# Mutating a minibinder against a Chryseobacterium DUF7079 protein

The surface covered by the binder was a largely helical, hydrophobic patch on a DUF7079 domain-containing protein from Chryseobacterium. Leucine, isoleucine and aromatic side chains made up much of it, alongside a few polar groups and an acidic loop.

Target sequence, possibly one domain of the protein: MGEESLENRKQVWVALSELYLDTELQESDFTYMAKILFESSFTFDEIKRIDQYEVFPVLFSNLLSPAGEWAGFNEPILVKNIMKWIETRSKLDIFAVKCIYLFYGKINRSYWKRIEEIYNQIDGESHR

Starting binder, 68 residues: QPPPPNLAGMTPEQRERYRATIEAYESLERAAVSILEANGLEELAELVRRLFSEGNVLEAIKVVALAV

Backbone model:
Amino acid sequence: MGEESLENRKQVWVALSELYLDTELQESDFTYMAKILFESSFTFDEIKRIDQYEVFPVLFSNLLSPAGEWAGFNEPILVKNIMKWIETRSKLDIFAVKCIYLFYGKINRSYWKRIEEIYNQIDGESHR
Amino acid sequence: QPPPPNLAGMTPEQRERYRATIEAYESLERAAVSILEANGLEELAELVRRLFSEGNVLEAIKVVALAV
């Protein structure tokens, strides 16, 4: 599962990073994200766990920063930072992430609903 | 407290999302501090307030978890 699975996961990280930009996402953003997420072959449940435990811990502070990213994160730096987080996180880090996410998770609910709807439409079309 | 974002360039929906985000993290800070104060851990409560003010939210929650 080595390189192909990791490359798919990196694409998921980059797509999910859009949730953490200081700009409002539009329908074209949701469509683009949903296509990348579907093409990754991860299930939608796996994608949500990748967000909560791999992307969110690295990027949530950008939502609090007035000088945060507006156009897009630097992809090689993003990938490096997420890989460093995964390699160094402890069980205590994971517990803290769960606690923080209880307070954060509602904020992107409408974005997630729209992304899931489009993902499921693509999935339904691929099984015809 | 972090400086406010460039609110003049935001749509009303962007402003509301930012406001909701800030309120969520302020509520988390209050909960964390309240837990420590209820256990008589005033010095740790002050450390948690400082960590939140510095944007070190993950480290602040870890302080609470280790203390209780």
């Amino acid at each position: 599962m080595g390189e192909e699975s990791l490359e798919n996961r990196k694409q998921v990280w980059v797509a999910l990073s859009e949730l953490y930009l200081d700009t409002e996402l539009q329908e074209s953003d949701f469509t683009y994200m949903a296509k990348i997420l579907f093409e990754s072959s991860f299930t939608f449940d796996e994608i949500k766990r990748i967000d909560q435990y791999e992307v969110f811990p690295v990027l949530f502070s950008n939502l609090l920063s007035p000088a945060g990213e507006w156009a897009g994160f630097n992809e090689p730096i993003l990938v490096k930072n997420i890989m460093k987080w995964i390699e160094t996180r402890s069980k205590l880090d994971i517990f803290a992430v769960k606690c923080i996410y209880l307070f954060y998770g509602k904020i992107n609910r409408s974005y997630w609903k729209r992304i899931e709807e489009i993902y499921n439409q693509i999935d339904g079309e691929s099984h015809r | 407290q972090p400086p406010p974002p460039n609110l003049a360039g935001m749509t009303p929906e962007q402003r509301e999302r930012y406001r909701a985000t800030i309120e969520a993290y302020e509520s988390l800070e209050r909960a964390a501090v309240s837990i420590l104060e209820a256990n008589g851990l005033e010095e740790l409560a002050e450390l948690v307030r400082r960590l939140f003010s510095e944007g070190n939210v993950l480290e602040a929650i870890k302080v609470v978890a280790l203390a209780v």

The binder met this surface mainly through its first and third helices. Each variant carried one mutation and was compared with the current lead, meaning the best design up to that point, initially the starting binder. All structures and binding effects here were computed, and would need testing at the bench to be confirmed.

## 1. L58→A

Binder L58, in helix 3, rested against target W85, A96 and I100. With alanine in its place, predicted affinity was much lower, and the starting design remained the lead.

A58 only grazed target A96 and I100 and no longer reached W85. Binder V57 also lost contact with target F60, as did binder Q14 with target E24. A methyl group was probably too short to fill this hydrophobic site.

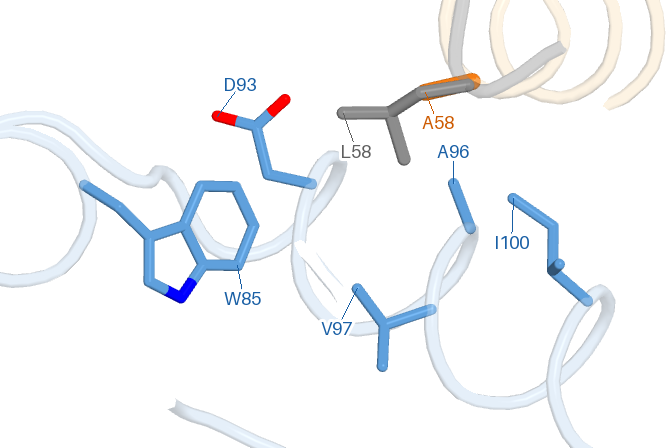
L58→A near target W85, A96 and I100, with the old side chain in gray, the new one in orange and target residues in blue. Dashes in these pictures mark polar contacts in a single prediction; the text goes by what most predictions agree on, which may be fewer bonds.

## 2. L28→W

In helix 1, binder L28 lay against target I100 and F103. The tryptophan variant was far less likely to bind, by the model, and was dropped.

The new side chain could not be placed reliably, so there were no contacts to interpret. One possibility is that the bulky indole did not fit a space suited to leucine.

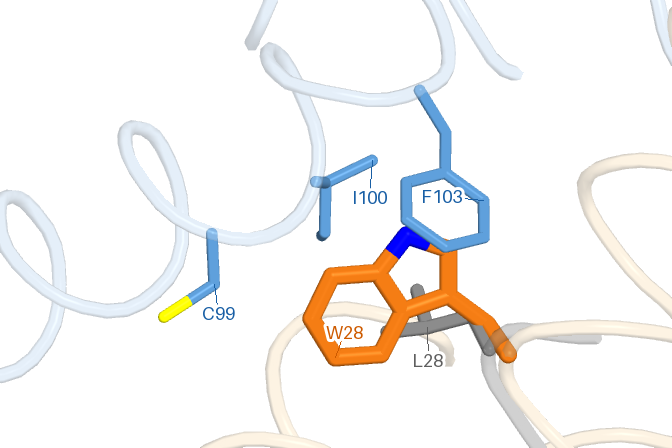
L28→W beside target C99, I100 and F103.

## 3. R17→F

Binder R17, in helix 1, formed a hydrogen bond with target N108 and leaned on Y111. Changing it to phenylalanine lowered predicted affinity, so arginine stayed.

F17 touched target I107 but kept neither original interaction, and binder E13 came away from target E24. A phenyl ring has no polar group to offer asparagine, and the new hydrophobic contact apparently did not replace what arginine supplied.

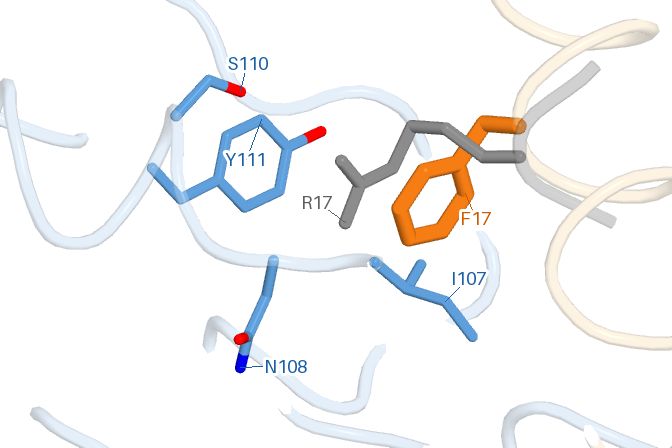
R17→F with target I107, N108 and Y111.

## 4. R17→Y

The same binder arginine, with its contacts to target N108 and Y111, was changed to tyrosine. By the model, this variant was less likely to bind than the current lead, and it was set aside.

Y17 kept both interactions and added target I107. Binder Q14 gained a hydrogen bond to target T23, and binder I22 reached target L64. However, binder T11 lost its hydrogen bond to target E24, and binder A24 left target F103. Those losses, or the missing positive charge, may have outweighed the gains.

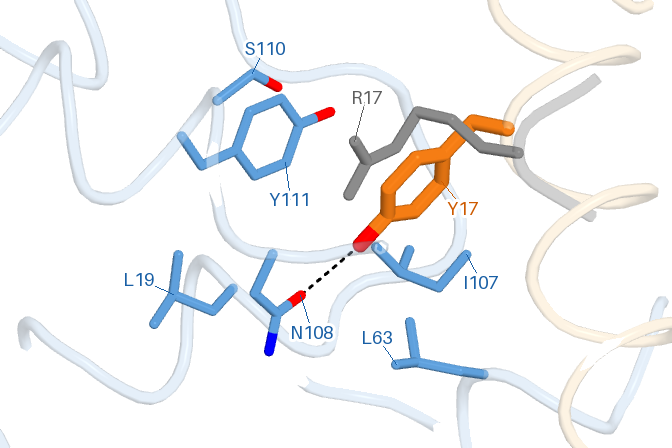
R17→Y among target L19, L63, I107, N108 and Y111.

## 5. R17→Q

Glutamine was next to replace binder R17 opposite target N108 and Y111. Predicted affinity came out lower, and the lead was unchanged.

Q17 formed hydrogen bonds with target N108 and the backbone of I107, but did not rest on Y111. Binder E13 also lost its contact with target E24. Since both tyrosine and glutamine preserved a bond to target N108, that bond alone seemed insufficient. Arginine's combination of length, flexibility and charge probably mattered.

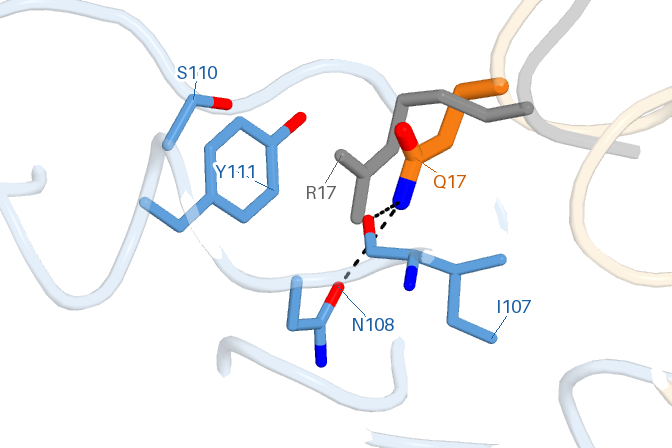
R17→Q facing target I107, N108 and Y111.

## 6. P3→V

Binder P3, in the N-terminal loop, only brushed target P66. Valine left predicted affinity about the same and was not carried forward.

V3 made an equally marginal contact, while binder E13 no longer lay against target E24. This peripheral position appeared to contribute little with either side chain.

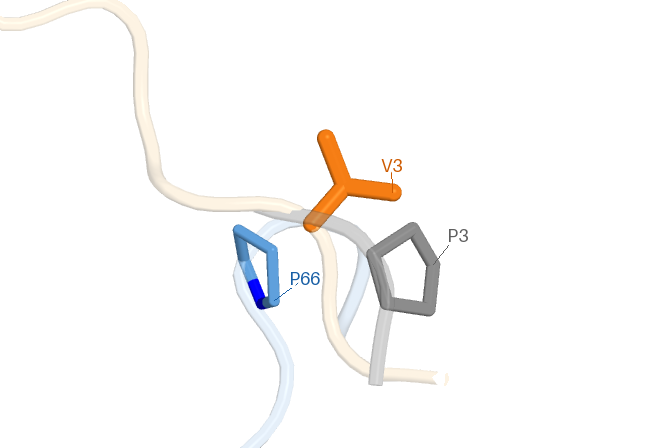
P3→V near target P66.

## 7. K62→S

Binder K62, in helix 3, lay along target L92 and D93 and formed a salt bridge with the latter. With serine there, the design was much less likely to bind, by the model. Lysine was retained.

S62 still touched target L92 but lost D93. New contacts between binder T21 and target Y104, and between binder L58 and target V97, did not compensate. The likely cost was the salt bridge, which a short, neutral side chain cannot form.

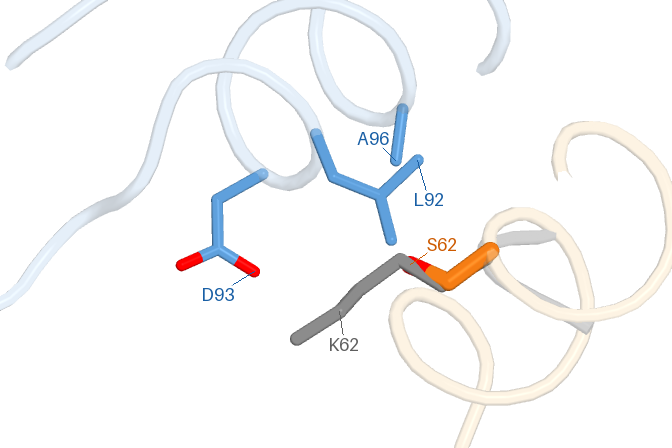
K62→S beside target L92, D93 and A96.

## 8. A24→V

Binder A24 sat in helix 1 against the ring of target F103. The valine variant was about as likely to bind as the current lead, by the model, and alanine was kept.

V24 touched target Y104 and I107 as well as F103. The site evidently had room, but more contact brought no clear benefit. Valine's weaker preference for helices may have offset the extra packing.

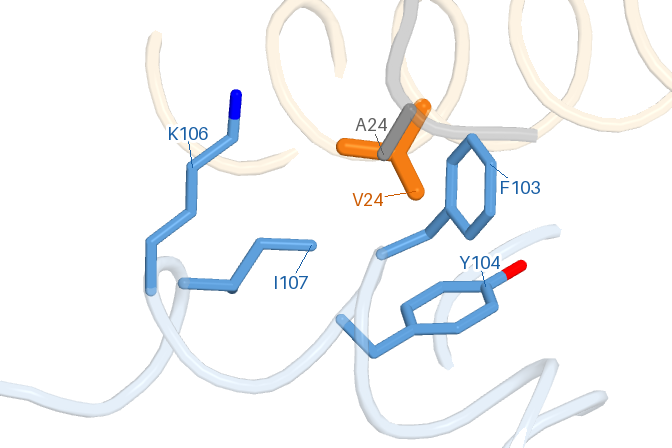
A24→V with target F103, Y104 and I107.

## 9. L58→N

Asparagine replaced binder L58, the residue nestled against target W85, A96 and I100. The result was lower predicted affinity, and the mutation was discarded.

N58 made only glancing contacts with target D93, A96, V97 and I100. Its shorter, polar side chain was probably a poor match for a mostly nonpolar site, where an amide would shed water with little in return.

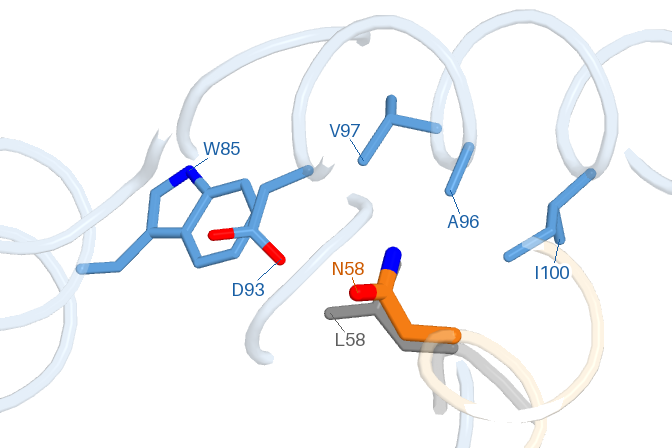
L58→N near target W85, D93, A96, V97 and I100.

## 10. L58→M

Binder L58 was then changed to methionine at the same site, next to target W85, A96 and I100. Predicted affinity was higher, and this variant became the current lead.

M58 preserved leucine's contacts and extended to target D93 and V97. A longer, unbranched hydrophobic chain could plausibly follow the surface more closely. Together with alanine and asparagine, it suggested that the site rewarded both reach and nonpolar character.

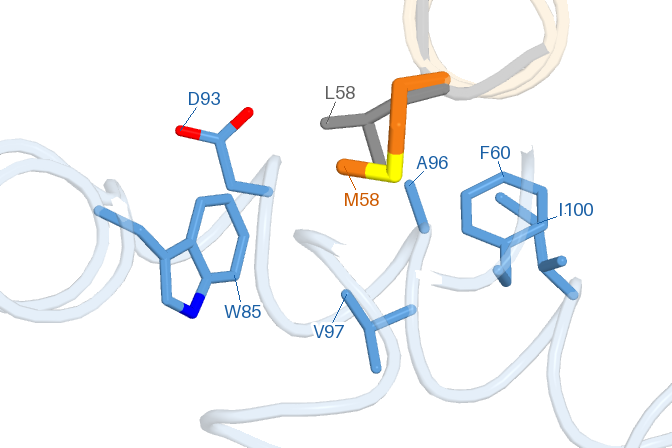
L58→M among target F60, W85, D93, A96, V97 and I100.

## 11. E13→K

Binder E13, early in helix 1, touched target E24, placing like charges close together. Lysine, introduced into the lead carrying M58, made no appreciable difference to predicted affinity and was not kept.

K13 still lay against target E24. The like-charge pairing was gone, but no salt bridge replaced it. Water may have screened these charges enough to make their sign unimportant.

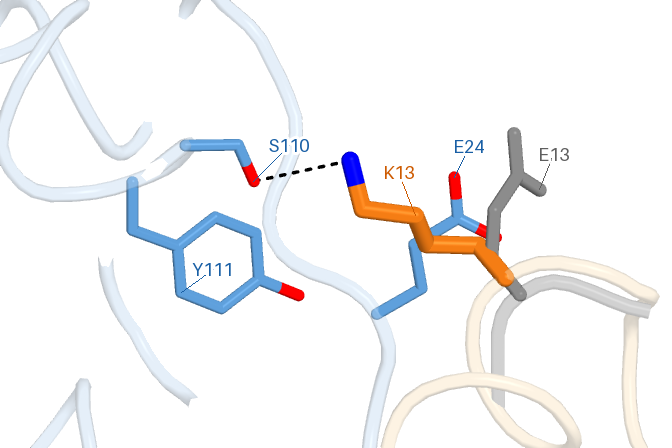
E13→K with target E24, S110 and Y111.

## 12. E16→R

Binder E16, in helix 1, had no persistent contact with the target. Arginine made the design more likely to bind, by the model, and the current lead now carried L58→M/E16→R.

R16 had no lasting target contact either. Elsewhere, binder I22 gained target L64, binder M58 gained target F60, and the charge on binder E13 was no longer close to that on target E24. Direct contacts did not explain the gain. A small shift in how the binder sat, or a more favorable overall charge, may have contributed.

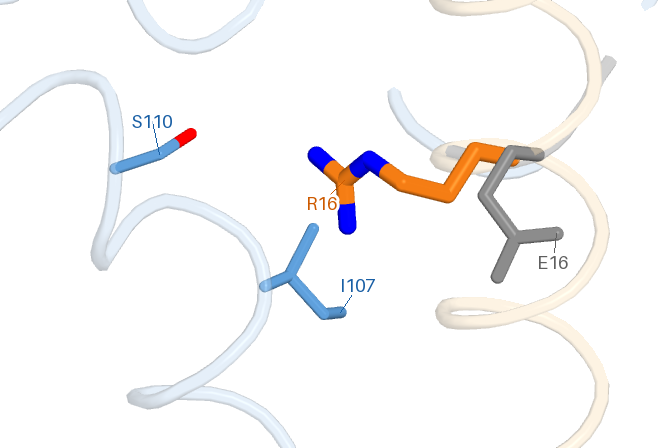
E16→R shown with target I107 and S110.

## 13. G55→L

Binder G55 lay in the loop before helix 3, without a stable partner on the target. Predicted affinity was lower with leucine, so glycine remained.

L55 just skimmed target L64. Binder Y25 picked up target Y104, while binder I22 lost target L64. Glycine allows backbone angles that are difficult for leucine, so the mutation may have strained the loop while adding little useful surface.

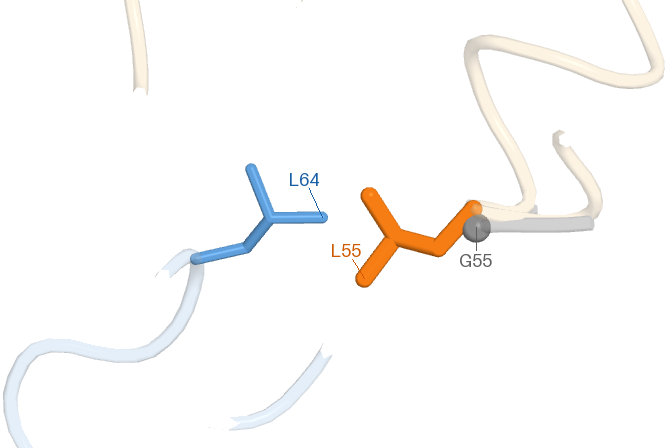
G55→L near target L64.

## 14. A31→T

In the current lead, binder A31 in helix 1 touched target F103. Threonine gave essentially the same predicted affinity and was not adopted.

T31 held the same contact. Its added methyl and hydroxyl groups seemed to be accommodated without finding a new partner.

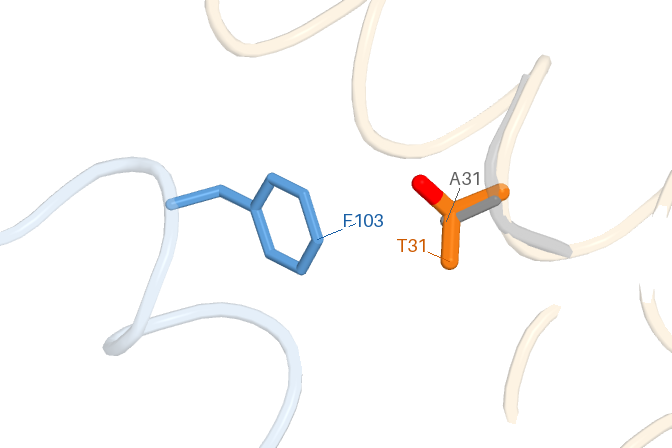
A31→T beside target F103.

## 15. I61→V

Binder I61, in helix 3, fitted against target A96, C99 and I100. Shortening it to valine left the design about equally likely to bind, by the model, and isoleucine stayed.

V61 reached the same residues, and binder K62 gained a contact with target A96. The smaller branched side chain apparently preserved the packing that mattered.

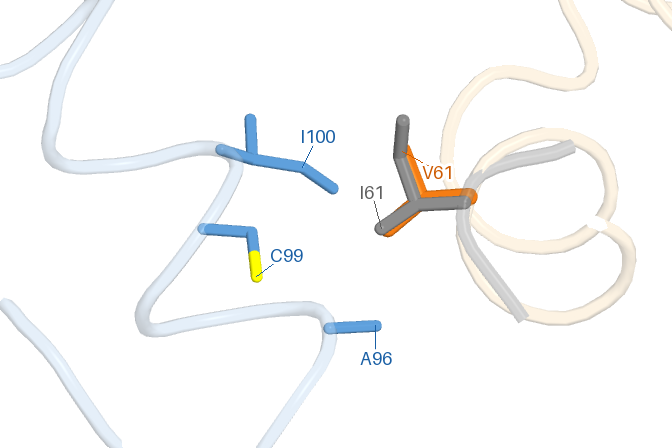
I61→V facing target A96, C99 and I100.

## 16. Q14→L

Binder Q14, in helix 1, formed a hydrogen bond with the backbone of target D22 and touched E24. With leucine, predicted affinity hardly moved, and the lead stood.

L14 lay against target D22 and T23, and binder R17 gained a hydrogen bond to the backbone of target I107. These interactions may have roughly balanced the loss of glutamine's contacts.

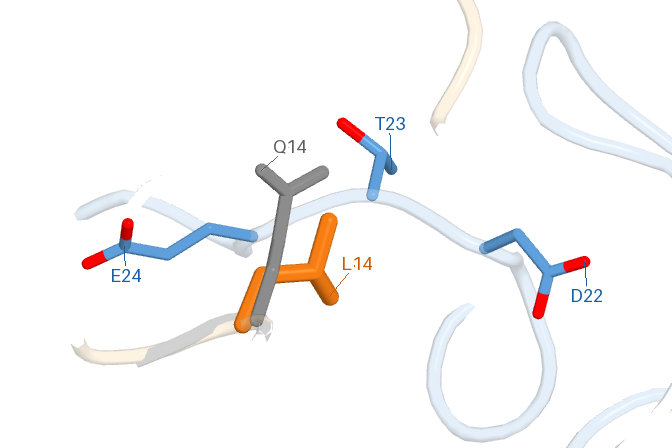
Q14→L with target D22, T23 and E24.

## 17. A24→G

In the current lead, binder A24 in helix 1 touched both target F103 and Y104. Glycine gave much lower predicted affinity and was rejected.

G24 scarcely reached either ring. Binder I22 also lost target L64, and binder M58 lost target F60. Removing the methyl group probably left a gap and made the helix less stable. Since valine had been tolerated, the position appeared to need at least a small nonpolar side chain.

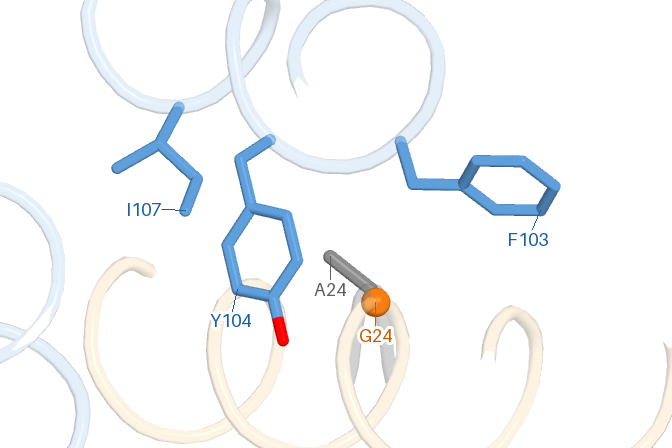
A24→G near target F103, Y104 and I107.

## The resulting design and the target's preferences

The best design was L58→M/E16→R, with a predicted affinity much higher than that of the starting binder.

Final sequence: QPPPPNLAGMTPEQRRRYRATIEAYESLERAAVSILEANGLEELAELVRRLFSEGNVMEAIKVVALAV

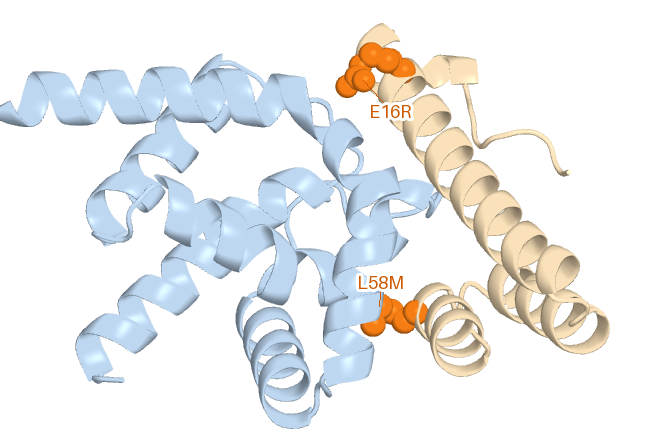
The whole final complex, with the target in pale blue, the binder in pale orange and the side chains of L58→M/E16→R as orange spheres.

The predictions favored a hydrophobic binding face supported by well-placed positive side chains. On binder helix 3, position 58 did best with a long, flexible nonpolar residue, with methionine ahead of leucine against the target patch around W85, A96 and I100. Binder position 61 accepted isoleucine or valine, while position 62 favored lysine, which could pair with target D93.

On binder helix 1, arginine at 17 was preferred opposite target N108 and Y111. Against target F103, the model favored alanine or valine at binder position 24, and leucine over tryptophan at 28. Arginine at binder position 16 also helped, apparently indirectly. The substitutions tried at binder positions 3, 13, 14 and 31 made little difference.

The binder changes to avoid, by these predictions, were short or polar residues at 58, serine at 62, aromatics or glutamine at 17, glycine at 24, tryptophan at 28 and leucine in place of the loop glycine at 55. Added contacts alone did not reliably raise predicted affinity.